# Designing an antibody Fv against a DUF3253 protein from Aureimonas

A charged protein surface is already well served by water. A binder that covers it must replace that water with suitably placed partners, so an opposite charge nearby does not always pay for itself. This is the problem posed by the DUF3253 domain-containing protein from Aureimonas, whose site is rich in arginine, lysine and acidic residues.

Target sequence: MSKDIRDRIISMVEERAERPVDPAEIARSLVGSDEKQWRLLMTPIRREAIKLAEKGRVVLLRKGRQIDPADLRGVYRISSAAAAGAGKSASVLPVNQ

Starting heavy and light variable domains: VH: DVQLQESGPSLVKPSQTLSLTCSVTGDSITSGSWSWIRKFPGNRLEYMGYVDDDGDAYYNPSLKSRISITRDTSKNQYYLDLNSVTTEDTATYYCANRSGKYWGQGTLVTVSA VL: DIVLTQSPATLSVTPGNSVSLSCRASQSVDEFVHWYQQKSHESPRLLIKATDVLQSGIPSRFSGSGSGTDFTLSINSVETEDFGMYFCQQTVTDIYTFGGGTKLEIK

Predicted structure:
Amino acid sequence: MSKDIRDRIISMVEERAERPVDPAEIARSLVGSDEKQWRLLMTPIRREAIKLAEKGRVVLLRKGRQIDPADLRGVYRISSAAAAGAGKSASVLPVNQ
Amino acid sequence: DVQLQESGPSLVKPSQTLSLTCSVTGDSITSGSWSWIRKFPGNRLEYMGYVDDDGDAYYNPSLKSRISITRDTSKNQYYLDLNSVTTEDTATYYCANRSGKYWGQGTLVTVSA
Amino acid sequence: DIVLTQSPATLSVTPGNSVSLSCRASQSVDEFVHWYQQKSHESPRLLIKATDVLQSGIPSRFSGSGSGTDFTLSINSVETEDFGMYFCQQTVTDIYTFGGGTKLEIK
């Protein structure tokens, strides 16, 4: 499960290029649209996202800004690390879902 | 580069309030979370608490009734207040960002009559 | 509270030899253990985040491993500048906790 989550995070952020990914989108992609099922993945997804961010594989966004994983609170989005290397500000415009 | 520096008294009497300031340069304190950590004689480290990017503070339960962490974004400073100190509060006090990448140099505070 | 137990309390080593420092957690902390070095009269210095992520500017002779409850900091070919205190820290809980430290000293 952890490897599946990790691989899905990476593939989805790379597919989106510069558009951030909502963790709930990742959860639904793994187990479908049943809210009782995909909500169970929100904590595991958060943990894997933090690990990937510590390794420099993704960036975490809060309030439209890149944050240190240690500053993560509440609602967040995930984006590719390529954006972090290209700009001083990693803010990305929200995408309608 | 981000730099942090503690300032405040080095001697505080029992029952008084210990008040320290952390001055941050090189980044805005609204961009992250900022911690207070202390080191007791005998090399034991204790995480005291932090203030987040919204200005909300979170405290070690062992200190909850005595501790306050606040900030002043216009001065780019954040503060520690520790009430009703005893000699057991004698320690070196550090400010640090929450990730632990940046630390102040530390200030020794002695609590003594 | 999550208690981190570091062992040994003191480790004497001849420069050039390799060592391993242990940190055990009272309950699972996943991979969220971090390692700091503190030399006399200095502030703590972050060496490793999240078990095995070496921080910028830290020599490659430092490495970390472990998961769950058992974690190790390894130093290949200890140099004289490496002597001092080493602390592990967990960040699973909102209020972090530190281990009691290991003193690395010259044999």

Numbering is sequential along each chain and follows no antibody convention. All structures and binding effects here are predictions, not measurements, and may be mistaken.

At the start, the light chain faces a helical stretch of the target that includes Arg47, Ile50, Lys51, Glu54 and Lys55. The heavy chain faces the target's loop residues Arg62, Lys63, Ala70, Asp71 and Arg73. Each step is made on the best design so far, called the baseline, and compared with it.

## Step 1: Asparagine in place of light Asp30

With asparagine in place of light Asp30, in CDR-L1, the design ranks far lower than the start. The aspartate forms a salt bridge with target Lys51. Asparagine has nearly the same shape but no charge, which suggests that the charge matters. The variant cannot be placed reliably on the target, so its contacts are unknown. Aspartate stays.

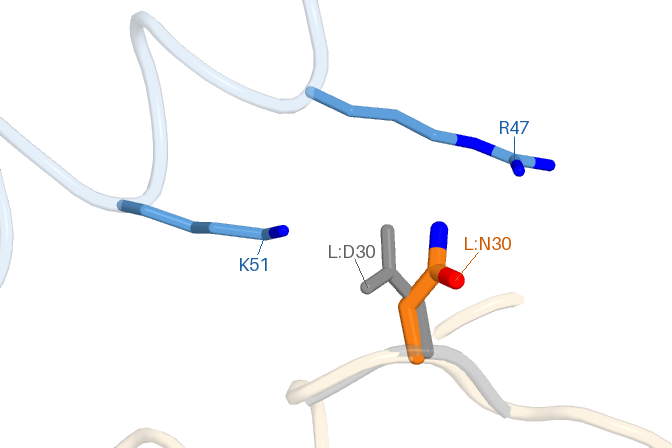
Asparagine (orange) in place of light Asp30 (gray), laid onto the earlier pose beside target Arg47 and Lys51 (blue). Only one of the repeated predictions is pictured each time, with dashes for its possible hydrogen bonds; the discussion ignores those that don't recur across predictions.

## Step 2: Serine in place of heavy Asp54

Serine in place of heavy Asp54 outperforms the baseline in silico. This CDR-H2 aspartate pairs with target Arg62 and Lys63, whereas serine only grazes Arg62. Lost salt bridges do not explain a gain, though there may be a benefit in thinning the crowded negative charge of this binder loop. Serine is carried forward.

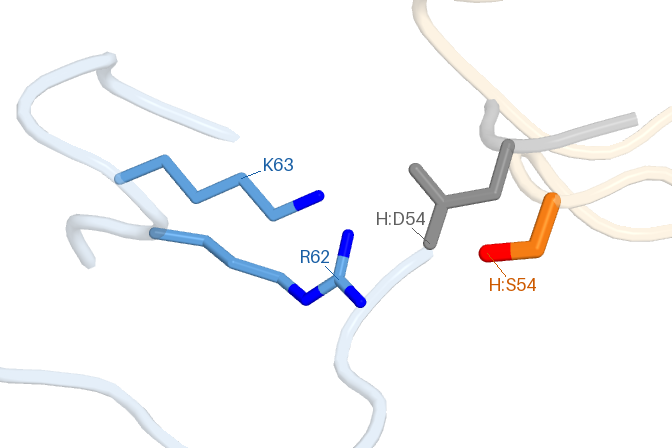
Serine in place of heavy Asp54, with target Arg62 and Lys63.

## Step 3: Isoleucine in place of heavy Lys101

Putting isoleucine in place of heavy Lys101, in CDR-H3, decreases predicted affinity. The lysine's salt bridge to target Asp68 gives way to a faint contact, and the binder shifts. Heavy Ser99 gains a hydrogen bond to Asp68, but this apparently cannot make up for the charged partner. Lysine is retained.

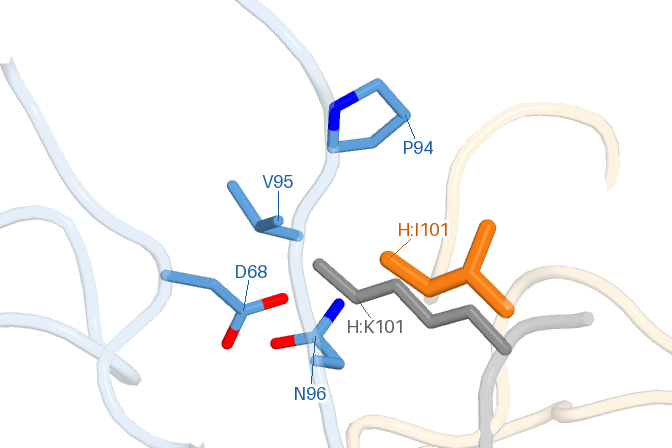
Isoleucine in place of heavy Lys101, with target Asp68, Pro94, Val95 and Asn96.

## Step 4: Phenylalanine in place of heavy Asp52, serine in place of light Asp30

Phenylalanine in place of heavy Asp52, together with serine in place of light Asp30, is strongly disfavored by the calculation. In the baseline, these aspartates lie against and form salt bridges with target Arg73 and Lys51, respectively. No dependable complex emerges for the variant. Step 1 makes the light-chain edit a plausible cause, but the effects cannot be separated, and neither edit is kept.

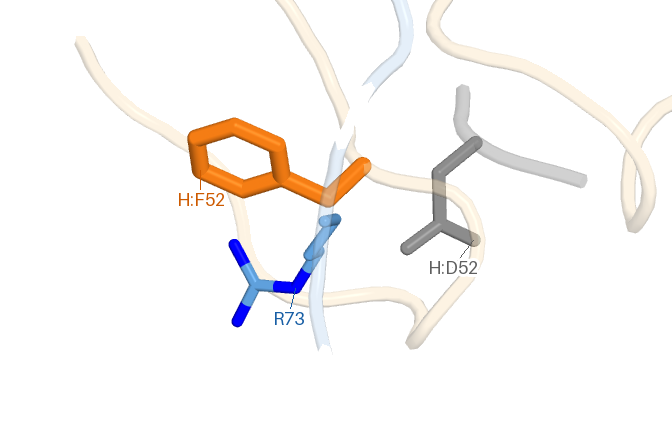
Phenylalanine in place of heavy Asp52, with target Arg73.

## Step 5: Aspartate in place of light Glu31

The design with aspartate in place of light Glu31 is expected to be a weaker binder. This CDR-L1 glutamate rests on target Lys51 while reaching Lys55 for a salt bridge. The shorter aspartate still rests on Lys51 but now pairs with it instead. Since light Asp30 already serves that lysine, the reach to Lys55 is probably more useful. Glutamate stays.

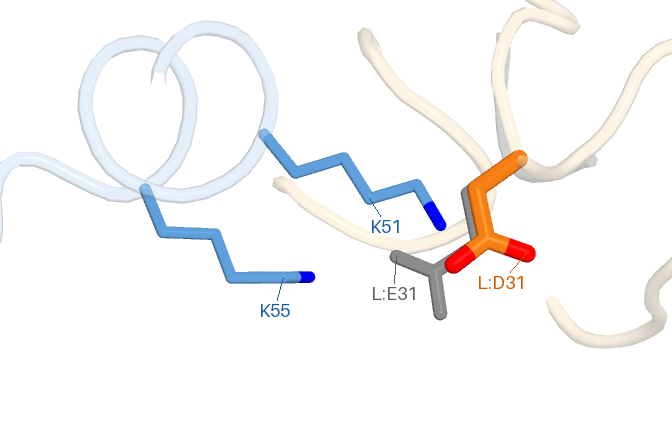
Aspartate in place of light Glu31, with target Lys51 and Lys55.

## Step 6: Threonine in place of heavy Tyr50

Threonine in place of heavy Tyr50, in CDR-H2, ranks about level with the baseline. The tyrosine only brushes target Arg73 at this stage, and threonine makes no lasting contact. Heavy Tyr58 also loses its hydrogen bond to Arg73, which suggests that this bond contributes little. The baseline is unchanged.

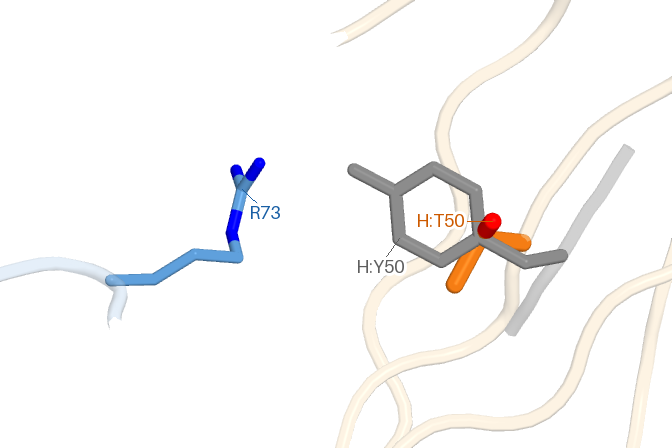
Threonine in place of heavy Tyr50, with target Arg73.

## Step 7: Arginine in place of heavy Gly32, leucine in place of light Val92

With arginine in place of heavy Gly32 and leucine in place of light Val92, predicted affinity increases. In CDR-H1, arginine has only the marginal contact with target Asp71 that glycine has. In CDR-L3, leucine settles against target Arg47, which valine scarcely reaches. Arginine's hydrocarbon stem can offer a surface for such packing, making this a plausible source of the gain, but neither edit is tested alone. Both enter the baseline.

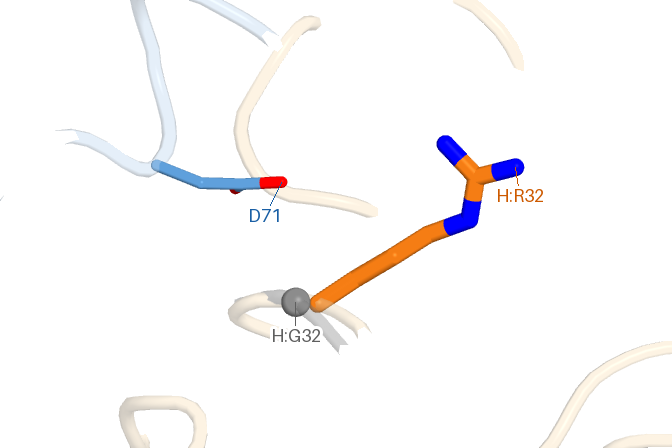
Arginine in place of heavy Gly32, with target Asp71.

## Step 8: Glycine in place of heavy Asp53

Glycine in place of heavy Asp53 leaves predicted affinity about the same. CDR-H2 gives up a salt bridge to target Arg62, along with the packing of heavy Asp52 against Arg73, while light Ala50 gains a backbone hydrogen bond to target Lys55. The changes may offset each other, or the bridge may be worth little. The edit is not adopted.

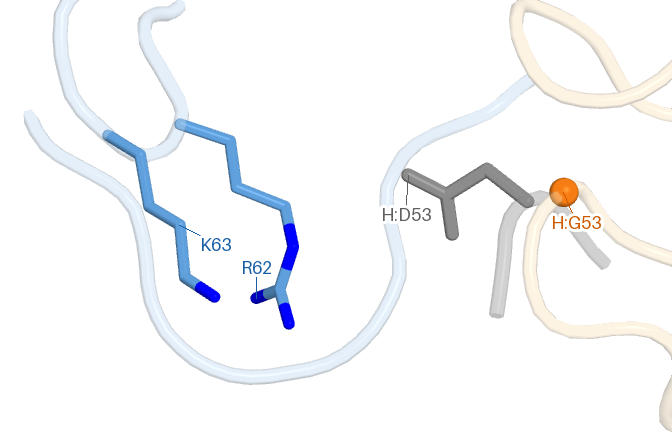
Glycine in place of heavy Asp53, with target Arg62 and Lys63.

## Step 9: Tyrosine in place of light Asp52

Tyrosine in place of light Asp52, in CDR-L2, is neither favored nor disfavored. The salt bridge to target Lys55 disappears, and the ring finds no stable partner. Light Glu31 also pairs with that lysine in the baseline, perhaps making the aspartate redundant. The baseline stands.

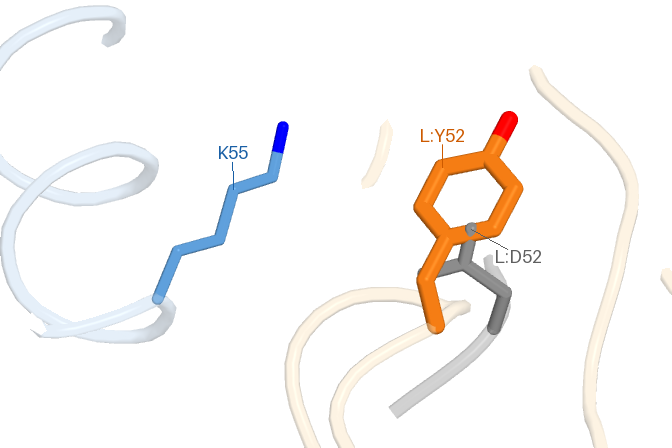
Tyrosine in place of light Asp52, with target Lys55.

## Step 10: Alanine in place of heavy Ser54

With alanine in place of heavy Ser54, the ranking hardly moves. Serine skims target Arg62 and Lys63, while alanine has no persistent contact. Elsewhere, light Ala50 gains a backbone hydrogen bond to target Lys55. The hydroxyl seems dispensable, so the gain in step 2 probably comes from removing aspartate. Serine remains.

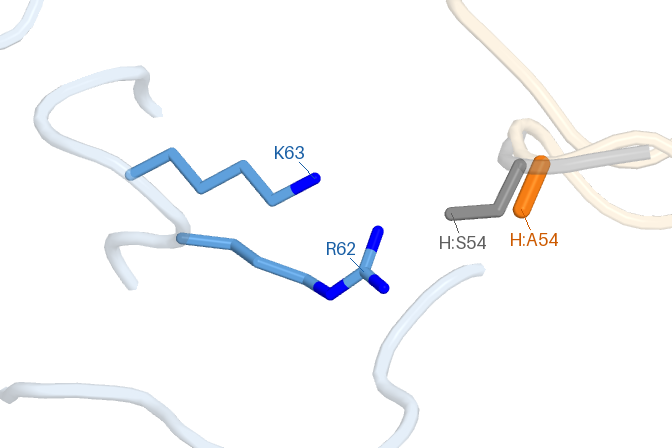
Alanine in place of heavy Ser54, with target Arg62 and Lys63.

## Step 11: Threonine in place of heavy Ser54, phenylalanine in place of heavy Tyr58

Combining threonine in place of heavy Ser54 with phenylalanine in place of heavy Tyr58 roughly matches the baseline in silico. Threonine makes only glancing contact with target Arg62. Phenylalanine preserves the ring's packing against target Arg73 but lacks the hydroxyl for its hydrogen bond, which again appears unnecessary. Neither CDR-H2 edit is carried forward.

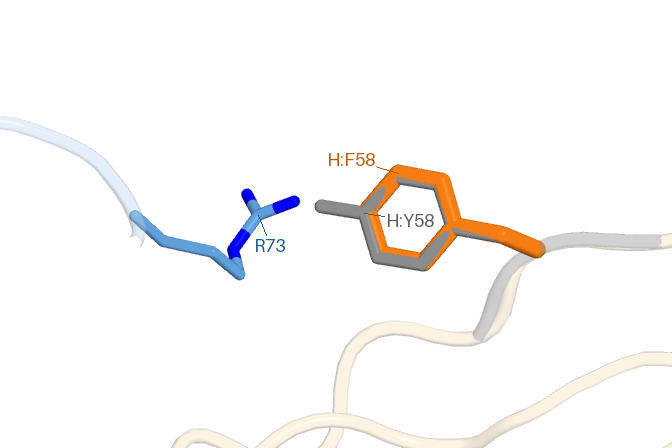
Phenylalanine in place of heavy Tyr58 beside target Arg73, with the old binder laid onto the new pose.

## Step 12: Leucine in place of light Asp30

Leucine in place of light Asp30 underperforms in silico by a wide margin. Aspartate lies against target Lys51 and pairs with its charge, despite the nearby negative charge of target Glu48. Leucine holds no steady contact, and the binder moves. Light Glu31 loses its bridge to target Lys55, light Phe32 its packing against Arg47, and light Lys49 its packing against Glu54.

Every variant lacking this aspartate ranks far lower, whether the replacement is polar or hydrophobic. The carboxylate probably anchors the light chain on the helix, and it stays.

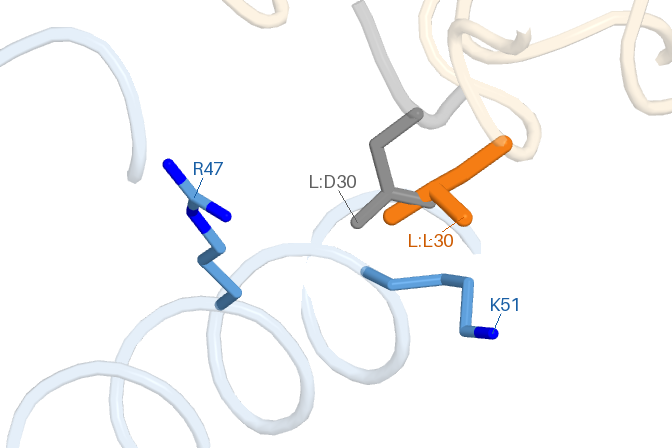
Leucine in place of light Asp30, with target Arg47 and Lys51.

## Step 13: Arginine in place of heavy Ser31, aspartate in place of heavy Tyr58

Arginine in place of heavy Ser31 and aspartate in place of heavy Tyr58 together leave the ranking essentially unchanged. In CDR-H1, serine's slight contacts with target Arg65 and Asp71 give way to a positive charge near Arg65. The new aspartate trades tyrosine's packing and hydrogen bond for a salt bridge to target Arg73.

Heavy Tyr50 gains packing against Arg73, and heavy Ser54 a hydrogen bond to target Lys63. Meanwhile light Asp94 loses its bridge to Arg73, and light Asp30 its packing against target Lys51. Gains and losses may cancel, and neither edit is kept.

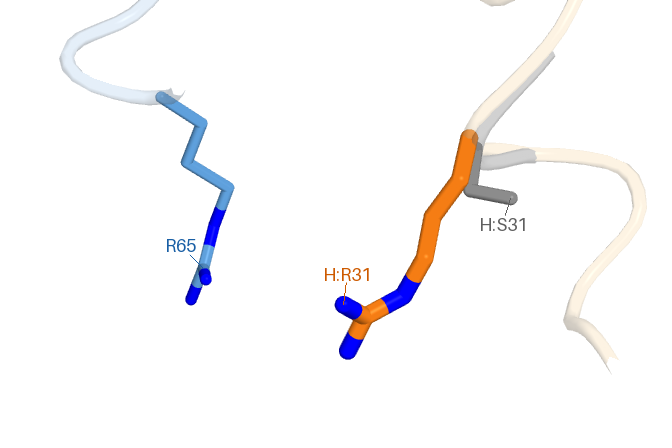
Arginine in place of heavy Ser31, with target Arg65.

## Step 14: Threonine in place of heavy Ser54

On its own, threonine in place of heavy Ser54 is expected to bind about as well as the baseline. It grazes target Arg62 but no longer Lys63. Light Ala50 gains a backbone hydrogen bond to target Lys55, and light Lys49 loses its packing against Glu54. Small neutral residues appear interchangeable here, and serine stays.

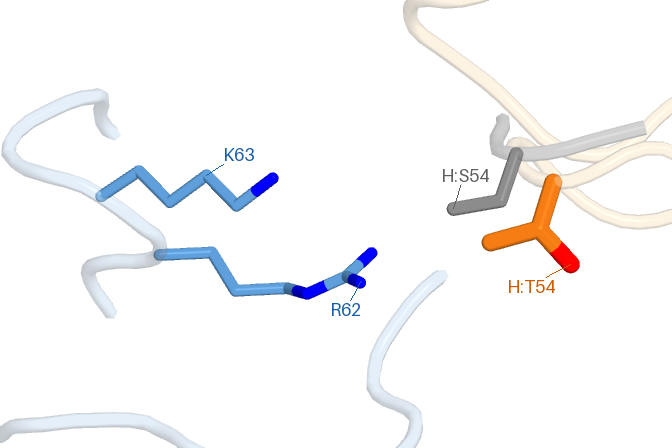
Threonine in place of heavy Ser54, with target Arg62 and Lys63.

## Step 15: Glutamine in place of heavy Tyr58

Glutamine in place of heavy Tyr58 makes little difference to predicted affinity. The ring's packing and hydrogen bond with target Arg73 dwindle to a passing contact. With steps 11 and 13, this suggests that the tyrosine matters less than its contacts imply. The baseline is retained.

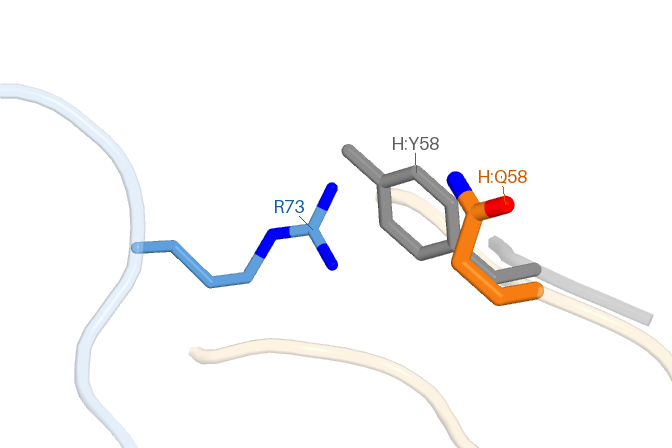
Glutamine in place of heavy Tyr58, with target Arg73.

## Step 16: Phenylalanine in place of heavy Ser33

With phenylalanine in place of heavy Ser33, in CDR-H1, the design ranks higher. The backbone hydrogen bond to target Asp71 survives, and the ring adds packing against Asp71 and Arg73. Heavy Asp52 loses its packing and salt bridge with Arg73, while target Lys63 gains a bridge from heavy Asp53 and a hydrogen bond from heavy Ser54. Aromatic rings suit arginine's flat, charged end, so the new packing may explain the gain, although the rearranged contacts could contribute. Phenylalanine is kept.

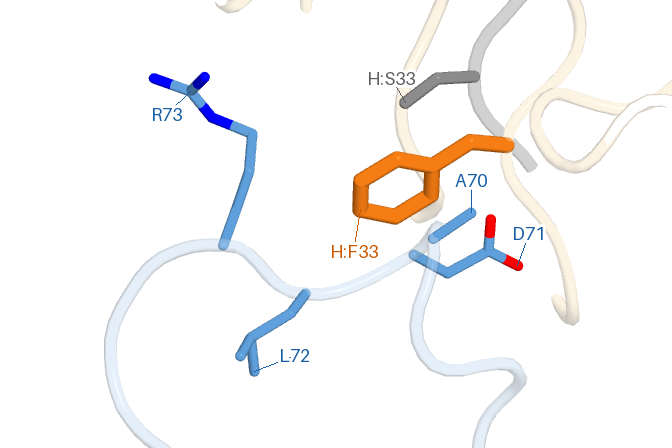
Phenylalanine in place of heavy Ser33, with target Ala70, Asp71, Leu72 and Arg73.

## The resulting design

The best design carries heavy Arg32, Phe33 and Ser54 and light Leu92. It ranks far higher than the start, and its interface is predicted with confidence.

Final sequences: VH: DVQLQESGPSLVKPSQTLSLTCSVTGDSITSRFWSWIRKFPGNRLEYMGYVDDSGDAYYNPSLKSRISITRDTSKNQYYLDLNSVTTEDTATYYCANRSGKYWGQGTLVTVSA VL: DIVLTQSPATLSVTPGNSVSLSCRASQSVDEFVHWYQQKSHESPRLLIKATDVLQSGIPSRFSGSGSGTDFTLSINSVETEDFGMYFCQQTLTDIYTFGGGTKLEIK

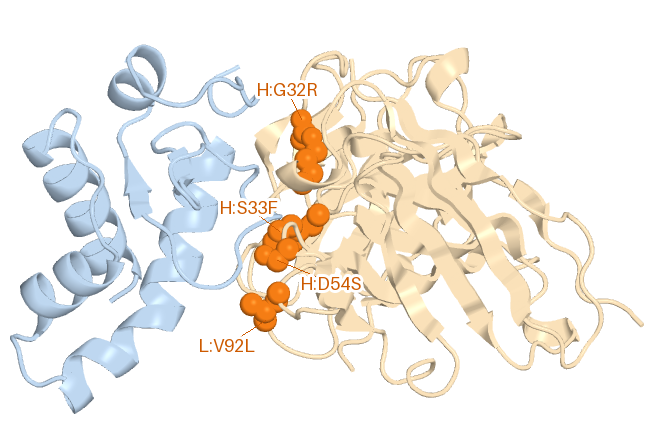
The final complex, with the target pale blue, the binder pale orange and the side chains that differ from the start as orange spheres.

## What this target wants from a binder

Along the target helix, the predictions favor precisely placed acids: aspartate at light 30 for Lys51, and glutamate at light 31 to reach Lys55. Around them, light Phe32 covers target Arg47, Ile50 and Lys51, and light Lys49 pairs with Glu54, though neither binder position is varied. Leucine at light 92 adds packing against target Arg47 and is favored jointly with arginine at heavy 32.

At the target loop, the calculation favors phenylalanine at heavy 33 against Asp71 and Arg73, a small neutral residue at heavy 54, and lysine over isoleucine at heavy 101, near target Asp68. Heavy 50, 53 and 58 and light 52 tolerate the replacements tried.

The predictions argue against removing the charge at light 30, shortening light 31, or assuming that every basic target residue needs another acid beside it.